Binding a DUF4325 domain-containing protein, one substitution at a time

The surface that the binder covers is largely nonpolar. It is built from helices and strands of the target, rich in phenylalanine and alanine, with an arginine and two lysines among the greasy residues. The target is a DUF4325 domain-containing protein from Candidatus Rokubacteria bacterium, and the binder is a minibinder of 69 residues. Every structure and every outcome here is computed by a prediction model; nobody has measured binding.

Target sequence: MKVIRLRDYGPRMRTAVHAQQVHDQIAQALKASSRVCLDFADIESVGETFLDRSLGALVAWHGATVFRSLVFAHCSPSVAASIGKAFPQAGPIRGASRKKQPQARTALSGC

Starting binder sequence: QSEAVRLVERILRDPSGSDEFFSALLAAQQDPEARKVLRDWRDSLGEEERERYRKKFGILFELLEELIQ

Here is the predicted structure of the unmutated complex.
């Protein structure tokens, strides 16, 4: 089983660069193994951009079945919470109104 | 009972948030007894309840179904 140590990239997984690095490592490891361990030891936080572009992208490409191939090790409660919140928000891209979302700015200003 | 089983049982009694639901999936991933509790819970749901949870948790519910197979 391939182990990907996230702490090798730093204690805070926030950037698209981190997301791309981790995504590529997972994708490559899945070519060689049926199981990949994501080791969150010493990881203080994971950001929405990181989660969306790493795990969200994997699920979008492979579907939920990719979860059978992933082991999430040493997640702190706060990291687990961040991941859980990201998955429901990382649904398929909206096709019906993919570029027609200026109303989101108006909704914020209305309060 | 293991800590994982207790956690899963507590969360499944009232699964209110996606963050707690994912924590239950992680505990079940690491602990076969907790996984059995999760499977028994899913198997106890009626069709209407399953549809409500699919709408509520989206991909997290799909992850649950993959985990317990």
């Amino acid at each position: 089983m391939k182990v990907i140590r996230l702490r090798d990239y730093g204690p805070r997984m926030r950037t698209a660069v981190h997301a791309q690095q981790v995504h590529d490592q997972i994708a490559q490891a899945l070519k060689a193994s049926s199981r990949v361990c994501l080791d969150f030891a010493d990881i203080e936080s994971v950001g929405e951009t990181f989660l969306d572009r790493s795990l969200g992208a994997l699920v979008a490409w492979h579907g939920a079945t990719v979860f059978r191939s992933l082991v999430f090790a040493h997640c702190s409660p706060s990291v687990a919470a961040s991941i859980g919140k990201a998955f429901p928000q990382a649904g398929p891209i909206r096709g019906a109104s993919r570029k027609k979302q200026p109303q989101a700015r108006t909704a914020l200003s209305g309060c | 009972q293991s800590e994982a089983v207790r956690l899963v049982e507590r969360i499944l009694r009232d699964p209110s948030g996606s963050d707690e639901f994912f924590s239950a999936l992680l505990a079940a991933q690491q602990d076969p007894e907790a996984r059995k509790v999760l499977r028994d819970w899913r198997d106890s749901l009626g069709e209407e309840e399953r549809e409500r949870y699919r709408k509520k948790f989206g991909i997290l519910f799909e992850l649950l179904e993959e985990l317990i197979q």

In the starting model, two binder helices do most of the work. Helix 2 brings D19, F22, L26 and Q29 to the target, and helix 5 brings I59, L60, L63 and E66. Each step below changes one or two binder residues in the current lead, which at first is this starting design.

What happens when D to E at position 19, on helix 2, is combined with L to F at position 63, on helix 5? The pair outperforms the start in silico and becomes the current lead. D19 touches the target's A81, and E19 reaches K85 as well, where opposite charges should suit each other. L63 sits against A64, F67 and F87, while F63 meets F67 and F72, perhaps gaining from aromatic contact. The two changes arrive together, so neither can claim the credit.

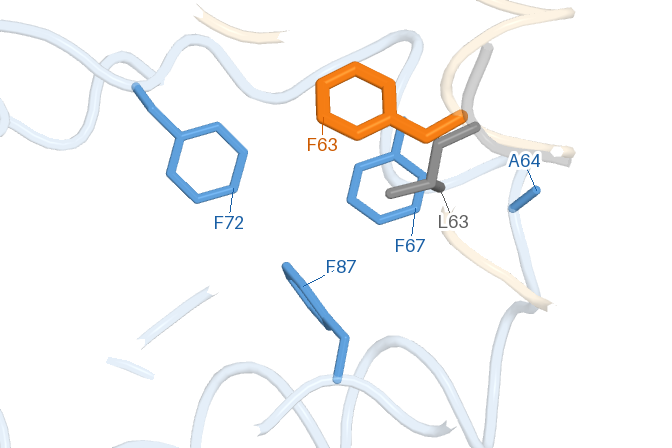
The L to F substitution at binder position 63, with the old side chain in gray, the new one in orange and target residues A64, F67, F72 and F87 in blue. Throughout, dashed lines are the polar contacts of just the one model drawn; some don't hold up in repeat predictions, and the text doesn't count them.

How does helix 2 take F to L at position 22? The modelled interaction gets much weaker, and the current lead stays. F22 lies among the target's F72, A80, I83, G84 and F87, whereas L22 keeps only I83 and G84. The smaller, non-aromatic side chain probably leaves much of this greasy patch uncovered.

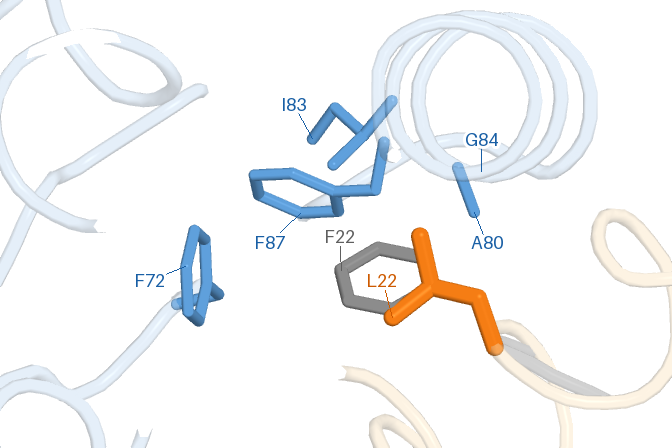
The F to L substitution at binder position 22, beside target residues F72, A80, I83, G84 and F87.

Helix 5 carries an acidic residue next to the target's A64. Does E to V at position 62 help there? It underperforms in silico, so E62 remains. V62 still touches A64, but its neighbor E66 loses its own contact with that alanine. That loss may contribute, though the contacts offer no full explanation.

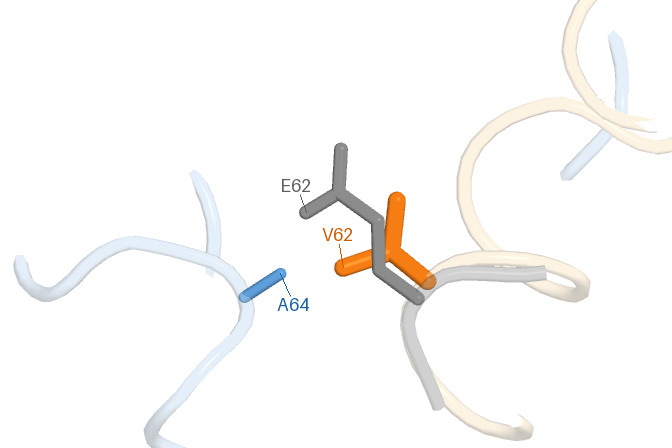
The E to V substitution at binder position 62, beside target residue A64.

What if Q to K at position 29, on helix 2, comes with E to P at position 62, on helix 5? The predicted result is far worse, and the pair is dropped. In the current lead, the Q29 side chain hydrogen-bonds to the backbone of the target's L70 and F72 and rests on V71, while E62 touches A64. The model cannot place the new version reliably, so its contacts can't be read. Proline tends to disrupt helices, which may be part of the trouble, but the two changes can't be separated here.

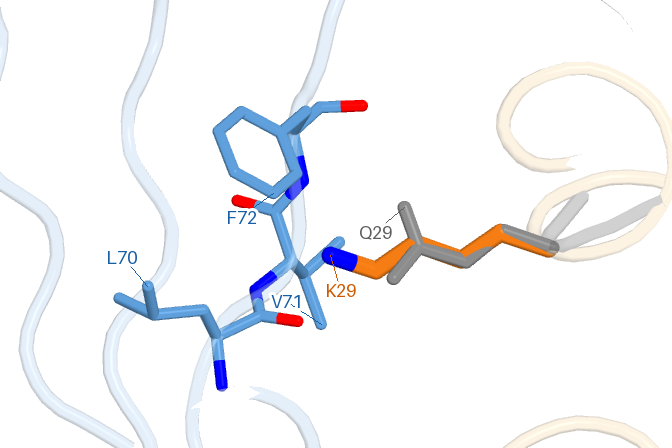
The Q to K substitution at binder position 29, laid onto the earlier design's pose beside target residues L70, V71 and F72.

Next door on helix 2, what does Q to H at position 30 do? The modelled interaction gets stronger, and H30 joins the current lead. Both side chains hydrogen-bond to the backbone of the target's F72, so the listed contacts don't explain the gain.

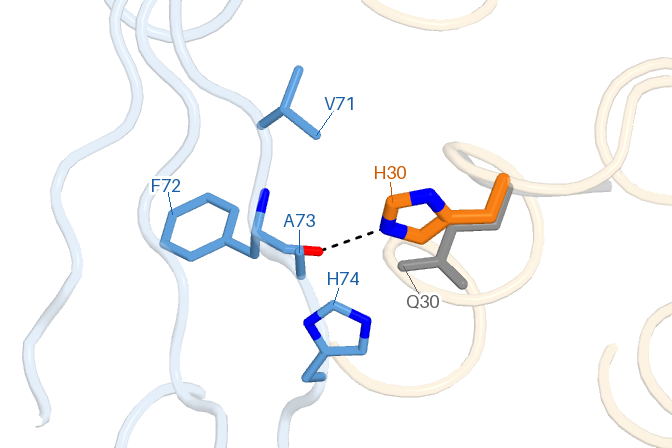
The Q to H substitution at binder position 30, beside target residues V71, F72, A73 and H74.

Can the shape of a greasy side chain matter when its size does not change? The test is L to I at position 26, on helix 2. I26 outperforms L26 in silico and is carried forward. Both residues touch the target's F72 and C75, and I59 on helix 5 even loses a contact with F67. The reason for the improvement is not visible in the contacts.

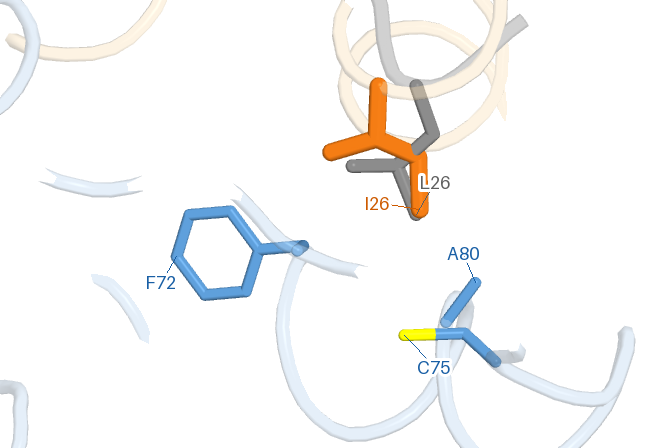
The L to I substitution at binder position 26, beside target residues F72, C75 and A80.

And the reverse exchange, I to L at position 59 on helix 5? This one underperforms, leaving I59 in the current lead. I59 touches the target's V59, A64 and F87, but L59 retains only V59. The likely cost is lost nonpolar contact, especially with F87.

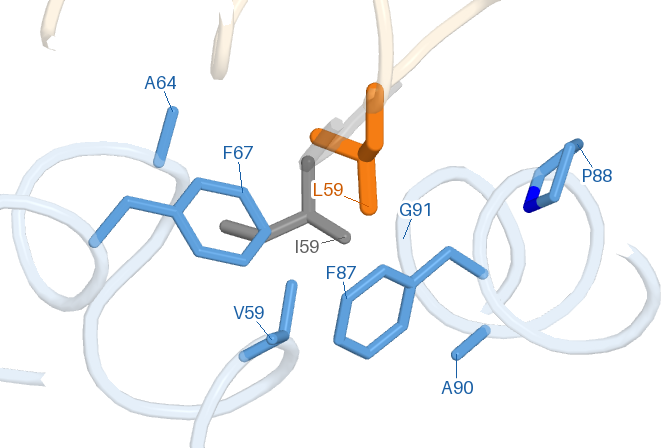
The I to L substitution at binder position 59, beside target residues V59, A64, F67, F87, P88, A90 and G91.

Suppose E to F at position 19, on helix 2, is paired with K to P at position 56, on helix 4. Is the extra greasy surface worth having? The modelled interaction gets weaker, and the current lead is unchanged. F19 keeps A81 and K85 and adds G84, so contact alone doesn't account for the result. F19 does give up a negative charge near K85, which may hurt. K56 has only a slight contact with Q89, and P56 has no steady one. The blame can't be divided between them.

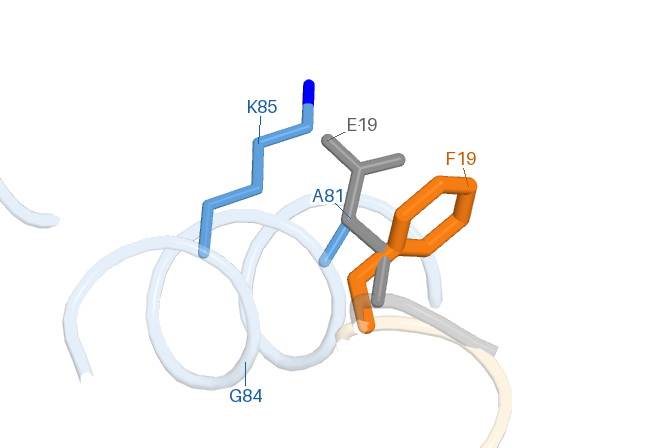
The E to F substitution at binder position 19, beside target residues A81, G84 and K85.

What does F to D at position 63, on helix 5, do to the interface? The design fares far worse in the model and is set aside. F63 lies against the target's F67 and F72, and the complex with D63 is not placed reliably enough to read its contacts. A small charged group is presumably a poor partner for two phenylalanines.

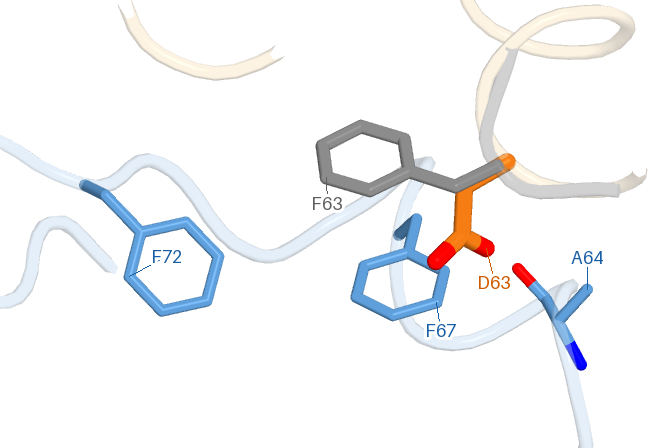
The F to D substitution at binder position 63, laid onto the earlier design's pose beside target residues A64, F67 and F72.

How do K to Y at position 55, on helix 4, and I to T at position 59, on helix 5, behave together? The prediction is about level with the current lead, which therefore stays. Y55 gains contact with the target's A90 and G91, where K55 only grazes Q89. T59 gives up V59 and A64 but keeps F87, touches F67, and hydrogen-bonds through its own backbone to the backbone of P88. Gains and losses may offset each other, though the pair doesn't show how much each change contributes.

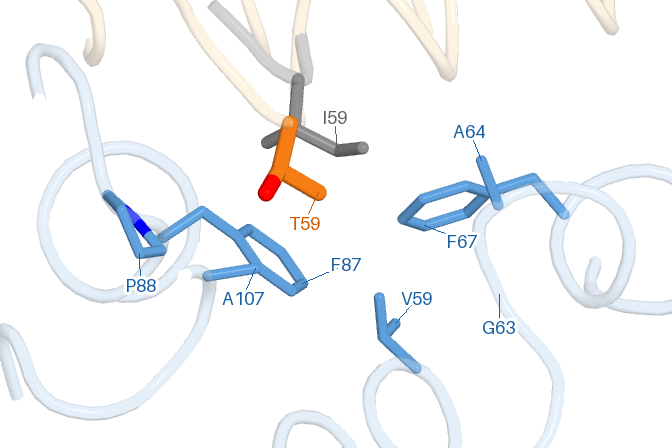
The I to T substitution at binder position 59, beside target residues V59, G63, A64, F67, F87, P88 and A107.

Does K to Q at position 55 matter on its own? Hardly: the modelled interaction is essentially unchanged, and K55 is kept. K55 makes a marginal contact with the target's Q89, and Q55 makes equally marginal ones with G91 and P92. With so little contact either way, a flat result is unsurprising.

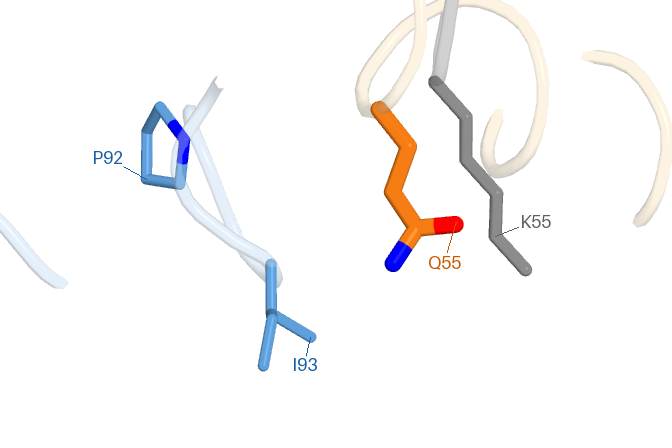
The K to Q substitution at binder position 55, beside target residues P92 and I93.

Q29 on helix 2 has a close chemical relative. Can Q to N at position 29 take over its role? In silico it falls far behind, so Q29 stays. The Q29 side chain hydrogen-bonds to the backbone of both L70 and F72 on the target, while N29 holds only L70. Asparagine has the same amide group on a shorter side chain, which probably limits its reach.

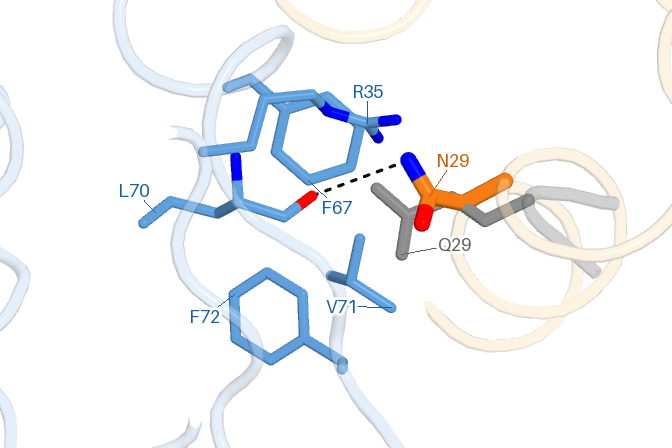
The Q to N substitution at binder position 29, beside target residues R35, F67, L70, V71 and F72.

Would a longer, greasier residue on helix 2 pay off, with S to M at position 23? The prediction barely moves, and the current lead holds. S23 makes only light contact with the target's A80, whereas M23 sits against both A80 and A81. The added nonpolar contact seems to bring no net benefit.

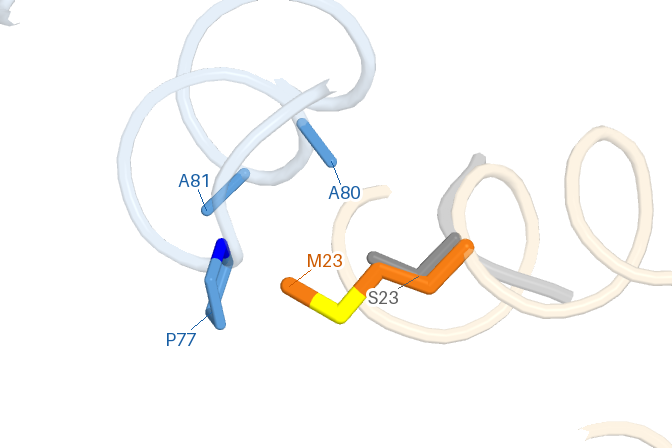
The S to M substitution at binder position 23, beside target residues P77, A80 and A81.

If an aromatic residue faces F67 and F72, is a larger one better? Consider F to W at position 63, on helix 5. It underperforms in the model, and F63 remains. W63 touches the same two target phenylalanines, but E62 loses its contact with A64. The bulkier ring system may fit less well here.

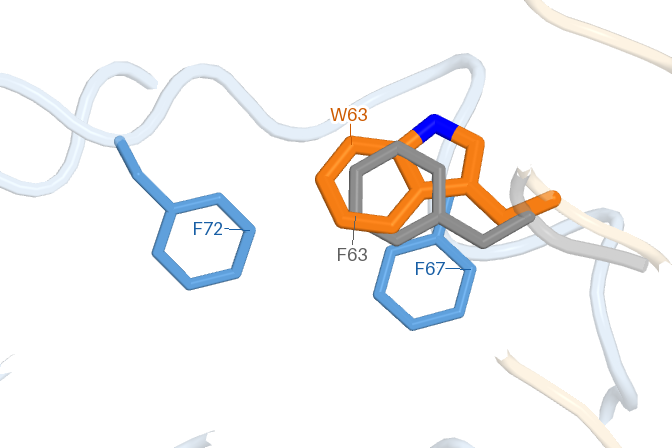
The F to W substitution at binder position 63, beside target residues F67 and F72.

And a much smaller residue, F to A at position 63? The modelled interaction again gets weaker, and the current lead is unaltered. A63 keeps F67 but loses F72, and E62 once more loses A64. The small side chain probably covers too little of the greasy surface.

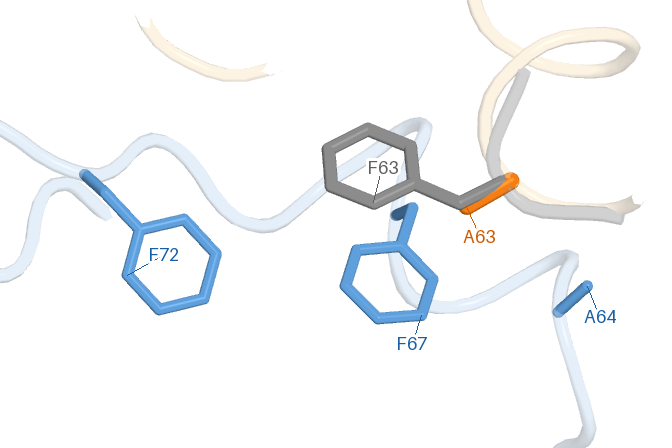
The F to A substitution at binder position 63, beside target residues A64, F67 and F72.

Finally, what follows from S to P at position 18, on helix 2, together with E to I at position 66, on helix 5? The pair outperforms the current lead in silico and replaces it. S18 only brushes G84 and Q89, while P18 rests on the target's K85 and P88. E66 forms a salt bridge with R68 and touches A64; I66 gives up that bridge but contacts A64, T65 and R68. Added nonpolar contact may outweigh the lost charge pairing, though the two changes are not tested apart.

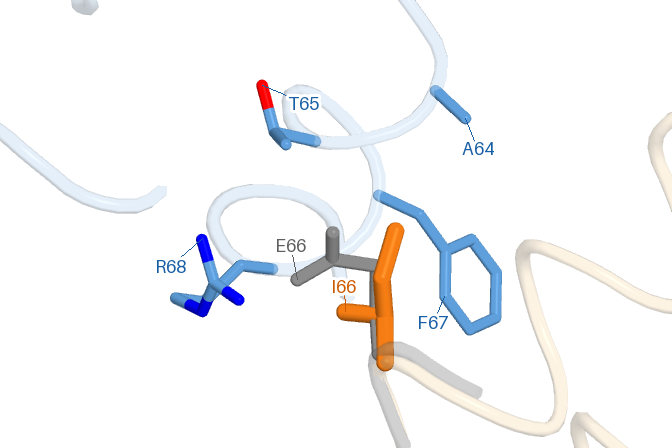
The E to I substitution at binder position 66, beside target residues A64, T65, F67 and R68.

That last lead is the overall best, predicted to be far better than the starting design. It carries P18, E19, I26, H30, F63 and I66.

Final binder sequence: QSEAVRLVERILRDPSGPEEFFSALIAAQHDPEARKVLRDWRDSLGEEERERYRKKFGILFEFLEILIQ

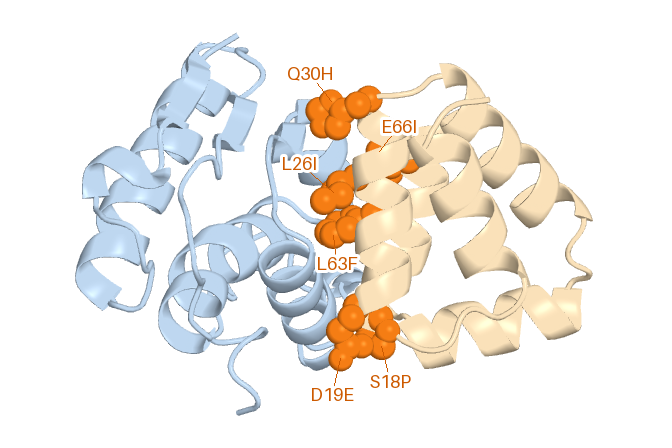
The whole final complex, with the target in pale blue, the binder in pale orange and the side chains that differ from the start shown as orange spheres.

What does this target want from a binder? The predictions favor two helices that present nonpolar side chains to its greasy surface, with a few well-placed polar groups. On helix 2, position 22 wants phenylalanine, since leucine loses much of the patch around F72 and F87. Position 26 favors isoleucine over leucine. Position 29 wants glutamine, whose side chain reaches the backbone of both L70 and F72; asparagine is a poor substitute. Position 30 favors histidine over glutamine, for reasons the contacts don't reveal.

On helix 5, position 63 wants phenylalanine: alanine, tryptophan and especially aspartate are all predicted to be worse. Position 59 favors isoleucine over leucine, while threonine is tested only alongside another change. Position 62 is better as glutamate than as valine.

Some lessons stay tentative. Glutamate at 19, proline at 18 and isoleucine at 66 each enter with a partner, so their separate value is unknown. Positions 23 and 55 seem tolerant, offering little to gain from the changes tried. The main things to avoid are a charge facing F67 and F72, a shortened side chain at 22 or 29, and the assumption that more contact always means a stronger predicted interaction.